# Tuning a nanobody against a TerB family protein

The target is a bacterial TerB family tellurite resistance protein, possibly a single domain of it.

Target sequence: MPPLSELGKFKRLAELFVLAMKVNLTITHEQHQMAIYCLTEYGLSEHQAESFLNSGFEKLERGLIRNPELVMQAVADAFRPRDHGYILSQIQAILETQPITEEVQKFFDRCCEYLYHEM

Starting nanobody, numbered sequentially rather than by an antibody scheme: QVQLQESGGGLVQAGGSLRLSCAASGTINSFDYNGWYRQAPGKQREWVAGIWVNGGAVYADFVKGRFTISRDNAKNTVFLQMNSLKPEDTAVYYCNRRVIEGGRLATPWGKGTQVTVSS

This is the structural model for those sequences.
């Protein structure tokens, strides 16, 4: 289980994953399972991961996430640059459980504006 | 540039097994993700399973318990062990590998390998 001081960044990451799942407006079971798996990679239990995703979903439905790029910036700020590449791969995995539409590609391109770095 | 080659498909009776391989050229990043997908005639391509370089694996519900994804990092090769095959598993199976270079989501697909499961 990650330390309490680290939970805030995983809540922000869960918000970003929710945005990725909602790109085509419909959330599938497979997207949800992928997002849970990705969060558990950081030491969260499945229950904690589901709780964080549900919180992010509620924020989105209540209009509390008005600018997706602020979430992308918050994730970029909360995680070290060396972790950004892995986060992009997690986002890709979530997006690729659904058809690759122009909207999916555009969402990924914007994530890269905040998280892609020269190697 | 990464190039991918699927192999290992063929004709098998229901209940049988096949092992698919996806060989890749090029450099492997520590956060690369490989996915297996399939496409039956007249249907959209659907995600089957995925694996990260660290060995973490995730599966679609319709194949969970029957398929196992694995990788050999020394050979830059990803495998899909397919057990208890059913006629509905008949499809062309594709692999891809997300290479985060230039921030693009659309990565090269392999040419696919045909899996045919007879009843």
């Amino acid at each position: 289980m990650p330390p309490l001081s680290e939970l805030g960044k995983f809540k922000r990451l869960a918000e970003l994953f929710v945005l990725a799942m909602k790109v085509n407006l419909t959330i599938t079971h497979e997207q949800h399972q992928m997002a849970i798996y990705c969060l558990t990679e950081y030491g969260l239990s499945e229950h904690q991961a589901e709780s964080f995703l549900n919180s992010g979903f509620e924020k989105l439905e209540r209009g509390l996430i008005r600018n997706p790029e602020l979430v992308m910036q918050a994730v970029a700020d909360a995680f070290r640059p060396r972790d950004h590449g892995y986060i992009l791969s997690q986002i890709q995995a979530i997006l690729e459980t659904q058809p690759i539409t122009e909207e999916v590609q555009k969402f990924f391109d914007r994530c890269c504006e905040y998280l892609y770095h020269e190697m | 540039q990464v190039q991918l080659q699927e192999s290992g498909g063929g004709l098998v009776q229901a209940g049988g097994s096949l092992r698919l391989s996806c060989a890749a050229s090029g450099t492997i990043n520590s956060f690369d993700y490989n996915g297996w997908y399939r496409q039956a005639p007249g249907k959209q391509r659907e995600w089957v399973a995925g694996i990260w370089v660290n060995g973490g694996a995730v599966y679609a519900d319709f194949v969970k318990g029957r398929f196992t994804i694995s990788r050999d990092n020394a050979k830059n090769t990803v495998f899909l062990q397919m057990n208890s095959l059913k006629p509905e598993d008949t499809a062309v199976y594709y692999c891809n590998r997300r290479v985060i270079e230039g921030g693009r989501l659309a990565t090269p697909w392999g040419k696919g390998t045909q899996v045919t499961v007879s009843s």

All structures and binding effects here are model predictions, so experiments might show something different.

## Trial 1

With the binder's Tyr33 to Phe, Leu105 to Asn and Ala106 to Leu, predicted binding is weaker than in the starting design, our template. The variant cannot be placed reliably. In the template, Tyr33 of CDR1 rests on target Met34 and Ala93, while Leu105 of CDR3 nestles among target Gln92, Ile100, Val104, Gln105 and Phe108. Polar Asn probably suits that largely greasy patch poorly, though the replacements are not tested separately.

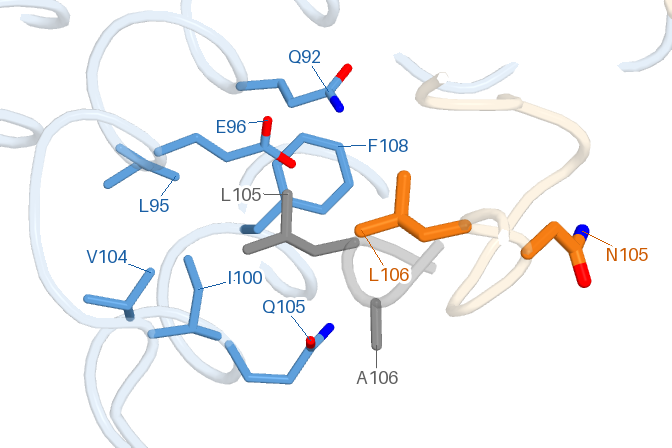
Leu105 to Asn and Ala106 to Leu, overlaid on the earlier pose near target Ile100, Val104 and Phe108, with old side chains gray, new ones orange and target residues blue. In every panel, a dashed line is a polar contact in that particular model; the text counts only contacts that most of the models share.

## Trial 2

Arg104 to Gln in CDR3 leaves the predicted hold looser than the template's, with no dependable pose. Arg104 only grazes target Gln105 and Phe108, so its charge or reach may matter more than its contacts suggest.

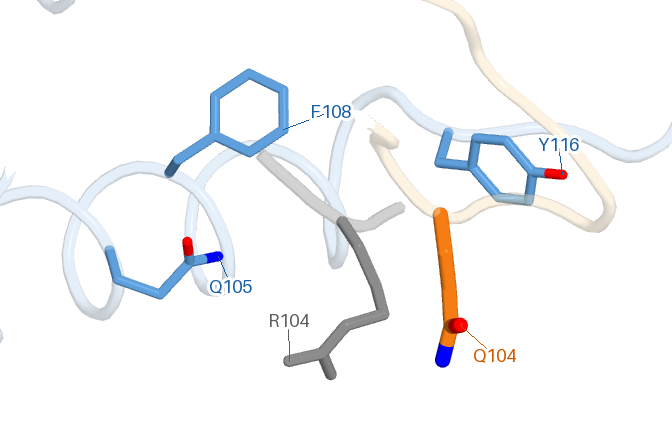
Arg104 to Gln, overlaid on the earlier pose near target Gln105 and Phe108.

## Trial 3

The Ala57 to Gly variant, changed in CDR2, is predicted to bind more loosely than the template, and its placement is uncertain. Ala57 hydrogen-bonds to target Tyr37 through its backbone. Gly could do the same, so the cost may be added loop flexibility.

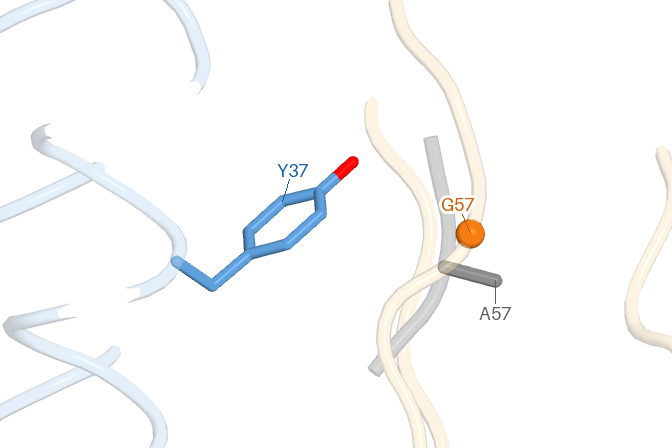
Ala57 to Gly beside target Tyr37.

## Trial 4

With Trp52 to Phe, Arg98 to Asn and Glu101 to Tyr, predicted affinity increases greatly, and this becomes the template.

In CDR2, Phe52 gives up Trp's hydrogen bond to target Ser89 but keeps the packing on target Tyr37, Cys38, Tyr86, Gln90 and Ala93, and adds Met34. The smaller ring may fit better between these helices. Asn98 retains Arg's hydrogen bond to target Gln92, and position 101 still has no steady partner. Binder Arg104 also gains a salt bridge with target Asp109. No single replacement can claim the credit.

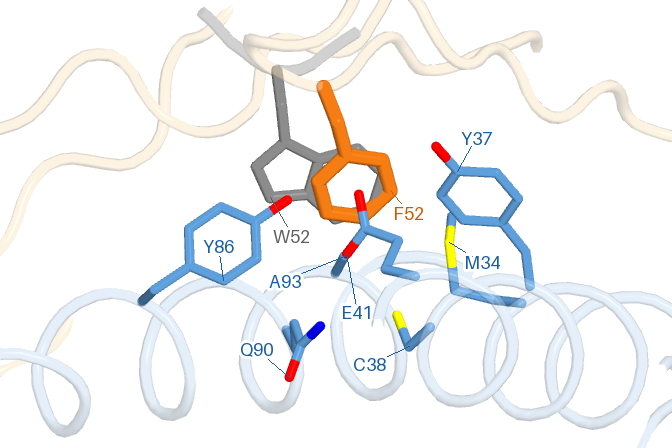
Trp52 to Phe among target Met34, Tyr37, Cys38, Tyr86, Gln90 and Ala93.

## Trial 5

Tyr33 to Asn, Phe52 to Tyr and Ile100 to Phe appear in the model to impair binding severely, leaving no trustworthy pose. Asn removes the ring lying on target Met34 and Ala93, and Tyr52 brings a hydroxyl into a closely packed site. Phe100 may also be too bulky where Ile meets target Leu88, Phe108 and Tyr116.

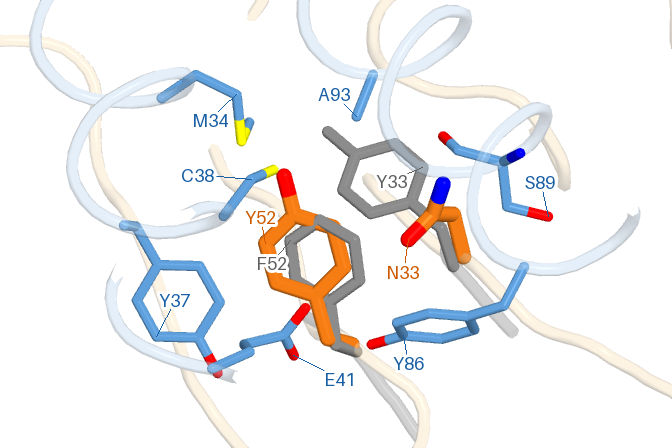
Phe52 to Tyr and Tyr33 to Asn, overlaid on the earlier pose near target Met34, Tyr37 and Ala93.

## Trial 6

The Tyr33 to Leu, Asn96 to His and Gly103 to Ile variant is predicted to bind far worse than the template. Its pose is unresolved. Leu lacks Tyr33's flat face, His may disturb Asn96's hydrogen bond to target Glu96, and Ile adds bulk where Gly103 skims target Asp109, Cys112 and Tyr116. Any of these could contribute.

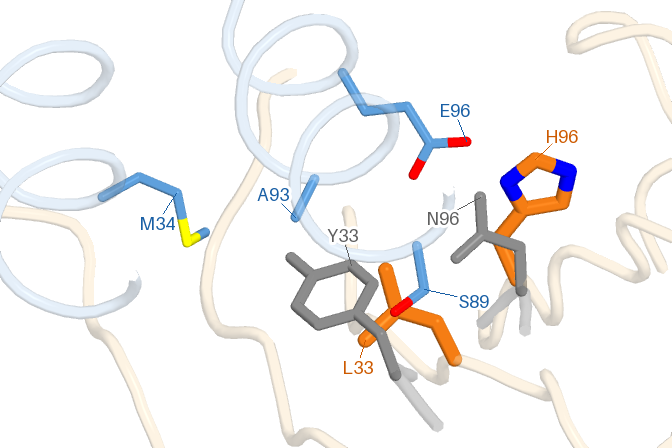
Tyr33 to Leu and Asn96 to His near target Met34, Ala93 and Glu96.

## Trial 7

With Ile100 to Val, Gly103 to Pro and Ala106 to Met, all in CDR3, computed binding is stronger than the template's, so all three carry forward.

Val100 trades Ile's packing for light contact with target Ser89 and Tyr116. Pro103 settles on target Cys112, and Met106 brushes target Gln105. Binder Asn98 gains a hydrogen bond to target Ser89's backbone, and binder Tyr101's backbone bonds to target Tyr116. Proline may stiffen the loop in a useful shape, but its effect is not isolated.

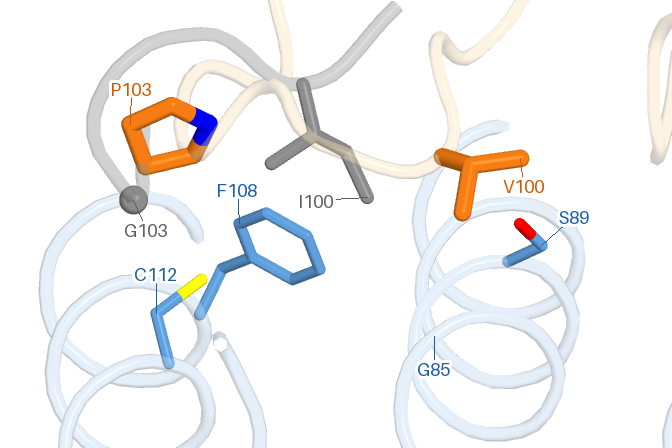
Ile100 to Val and Gly103 to Pro near target Ser89, Phe108 and Cys112, with the old binder overlaid on the new pose.

## Trial 8

Tyr33 to Arg, Val100 to Leu and Pro103 to Tyr leave the predicted hold much looser than the template's, without a credible pose. Arg puts a charge against nonpolar target Met34 and Ala93. The other replacements enlarge CDR3 and remove the proline resting on target Cys112, which may unsettle the loop.

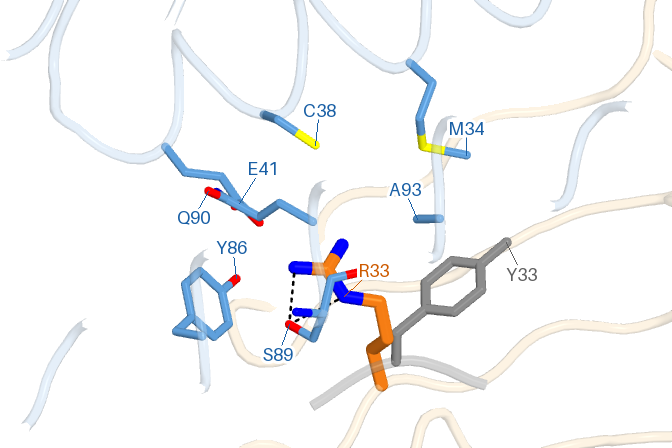
Tyr33 to Arg near target Met34, Ser89 and Ala93.

## Trial 9

The Gly56 to Ser, Tyr101 to Arg and Met106 to Glu variant is expected to bind far more loosely than the template.

Ser56 gains a hydrogen bond to target Glu41, and Arg101 keeps the backbone bond to target Tyr116. However, Glu106 sits near target Glu96, where like charges could repel. CDR2 also loses contacts: Phe52 with target Ala93, Asn54 with target Tyr37, and Val58 with target Met34. The new hydrogen bond apparently cannot compensate.

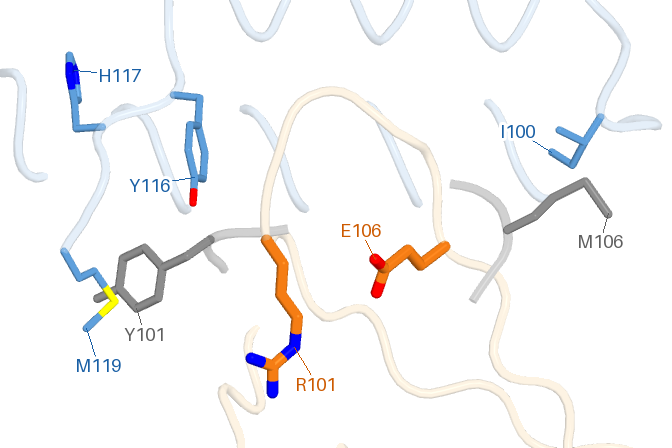
Tyr101 to Arg and Met106 to Glu, with target Ile100, Tyr116 and His117.

## Trial 10

With Asn34 to Asp in CDR1, predicted affinity increases, giving a new template. Neither side chain touches the target steadily. Binder Val53 gains packing on target Tyr86, while binder Asn98 loses its contacts with target Ser89. The effect is presumably indirect, and the contacts do not settle why.

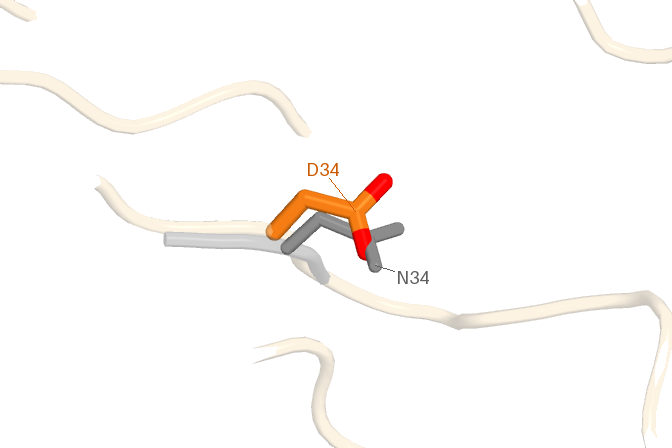
Asn34 to Asp, with no target residue close enough to draw.

## Trial 11

Modeled together, Tyr33 to Arg, Phe52 to Tyr and Leu105 to Val appear to impair binding heavily, and no convincing pose emerges. Both aromatic contacts with target Met34 and Ala93 are altered. The shorter Val may also fail to fill Leu105's site among target Leu95, Ile100, Val104 and Phe108.

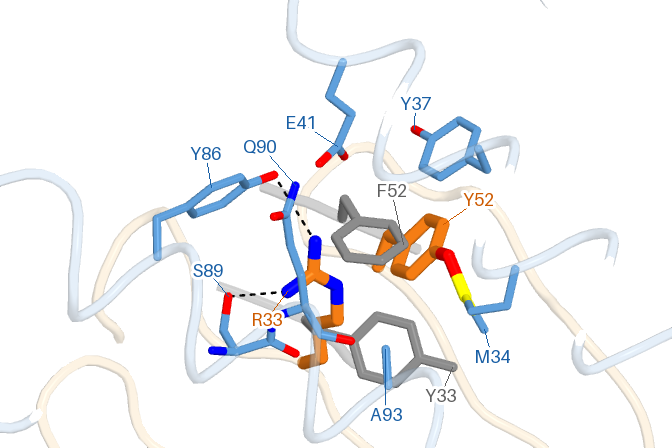
Phe52 to Tyr and Tyr33 to Arg near target Met34, Tyr37 and Ala93.

## Trial 12

According to the prediction, the Val53 to Tyr, Asn54 to Tyr and Gly56 to Ser variant binds much worse than the template.

Both new CDR2 rings lie against target Tyr86, while Ser56 loses Gly's light touch on target Tyr37. Despite some added contacts, binder Phe52 leaves target Ala93, and binder Leu105 leaves target Gln92 and Leu95. Extra bulk at the edge may shift the central side chains out of place.

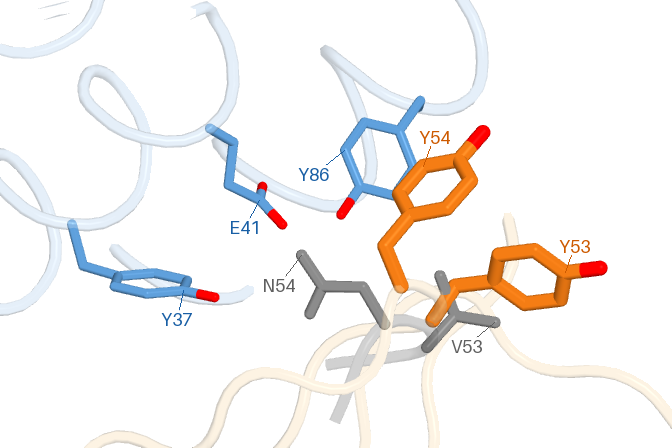
Asn54 to Tyr and Val53 to Tyr near target Tyr37, Glu41 and Tyr86.

## Trial 13

With Tyr33 to Arg, Val53 to Leu and Tyr101 to Met, modeled binding is far weaker than the template's.

Arg33 keeps target Ala93 and bonds to target Ser89's backbone, but loses Met34. Leu53 lets go of target Tyr86, and Met101 swaps packing on target Tyr116 for a backbone hydrogen bond. Binder Asp32 also loses its packing on target Tyr86 and its bond to Ser89. Polar contacts seem a poor exchange for the lost packing.

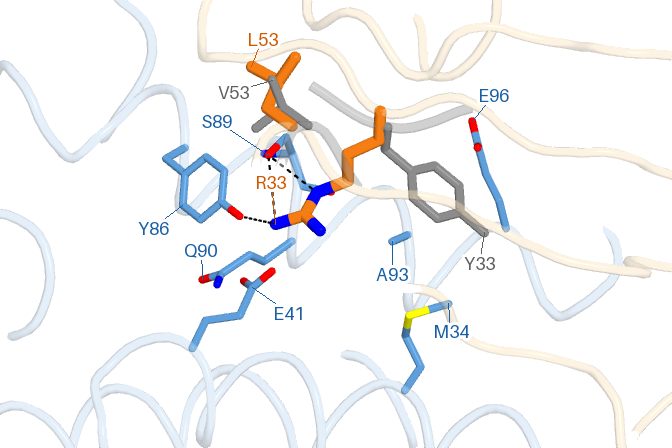
Tyr33 to Arg and Val53 to Leu near target Met34, Tyr86, Ser89 and Ala93.

## Trial 14

Gly56 to Ser, Val100 to Trp and Tyr101 to Arg leave the predicted hold far looser than the template's, with no settled pose. Val100 lies against target Gly85, where Trp may not fit, and Arg removes the ring packed on target Tyr116. Ser56 is a suspect too, since every variant carrying it fares badly.

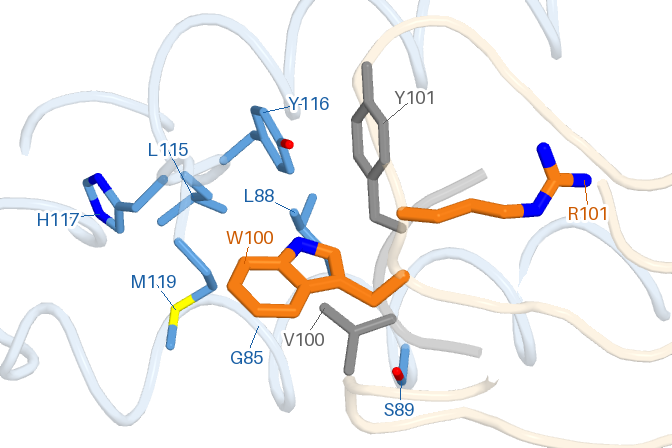
Val100 to Trp and Tyr101 to Arg near target Gly85, Leu88 and Tyr116.

## Trial 15

The Asp32 to Tyr, Asn54 to Arg and Pro103 to Ala variant is predicted to bind more loosely than the template.

In CDR1, Tyr32 covers target Gly85, Tyr86 and Ser89 but lacks Asp's hydrogen bond to Ser89. Arg54 merely brushes target Glu41 and Tyr86, forming no salt bridge, and binder Val53 loses target Tyr86. Ala103 makes only light contacts, as Pro does, but may leave the loop floppier.

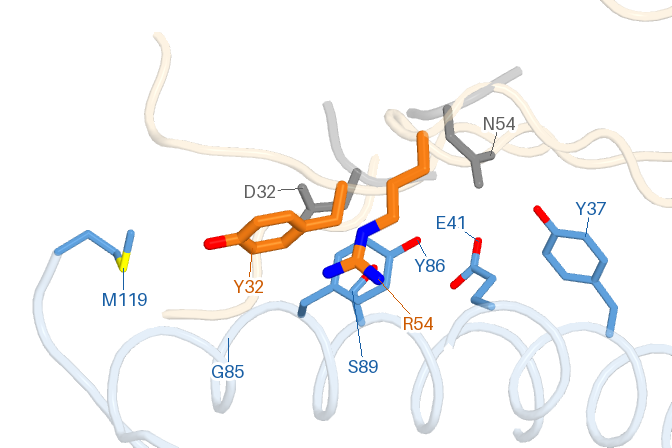
Asp32 to Tyr and Asn54 to Arg near target Glu41, Tyr86 and Ser89.

## Trial 16

With Ser30 to Glu in CDR1, predicted affinity is roughly maintained, and the template stays. Neither residue has a steady target partner, which fits the neutral result.

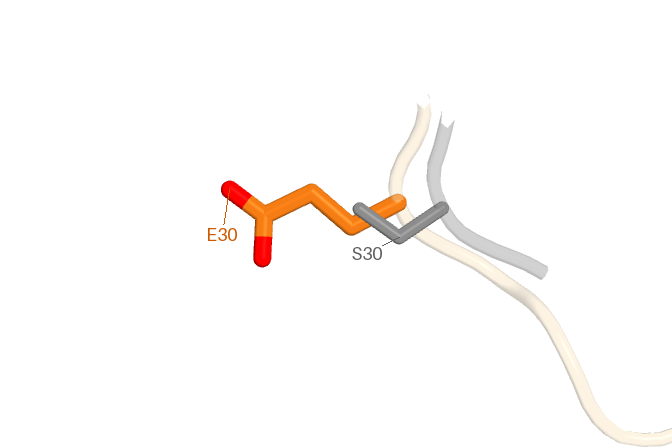
Ser30 to Glu, with no target residue close enough to draw.

## What the predictions favor

The best design comes from trial 10 and is predicted to bind far better than the start, with a confidently modeled interface. It carries Asn34 to Asp, Trp52 to Phe, Arg98 to Asn, Ile100 to Val, Glu101 to Tyr, Gly103 to Pro and Ala106 to Met.

Final sequence: QVQLQESGGGLVQAGGSLRLSCAASGTINSFDYDGWYRQAPGKQREWVAGIFVNGGAVYADFVKGRFTISRDNAKNTVFLQMNSLKPEDTAVYYCNRNVVYGPRLMTPWGKGTQVTVSS

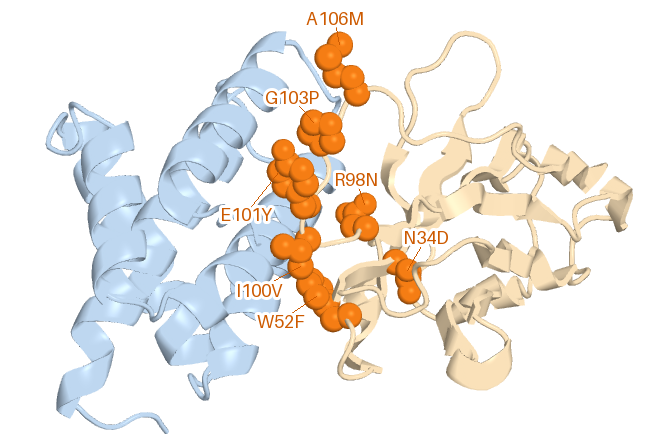
The final complex, with the target pale blue, the binder pale orange and side chains that differ from the start as orange spheres.

The predictions favor aromatic packing on the helical face around target Met34 and Ala93, supplied by binder Tyr33 and Phe52 and flanked by Trp47 and Val58. Binder Leu105 fills a second hydrophobic patch around target Leu95, Ile100, Val104 and Phe108. The favored CDR3 also has compact Val100, aromatic Tyr101 against target Tyr116, and Pro103.

Polar contacts surround this packing: binder Asp32 to target Ser89, binder Tyr37 to target Glu96, binder Asp61 to target His29, and binder Arg104 to target Asp109. Single replacements support keeping the binder's Arg104, Ala57 and Asp34.

The models discourage replacing binder Tyr33 or Leu105, putting Tyr at 52 or Ser at 56, adding bulk at 53, 54, 100 or 103, and placing an acid near target Glu96. These warnings all come from combined replacements, so each is tentative.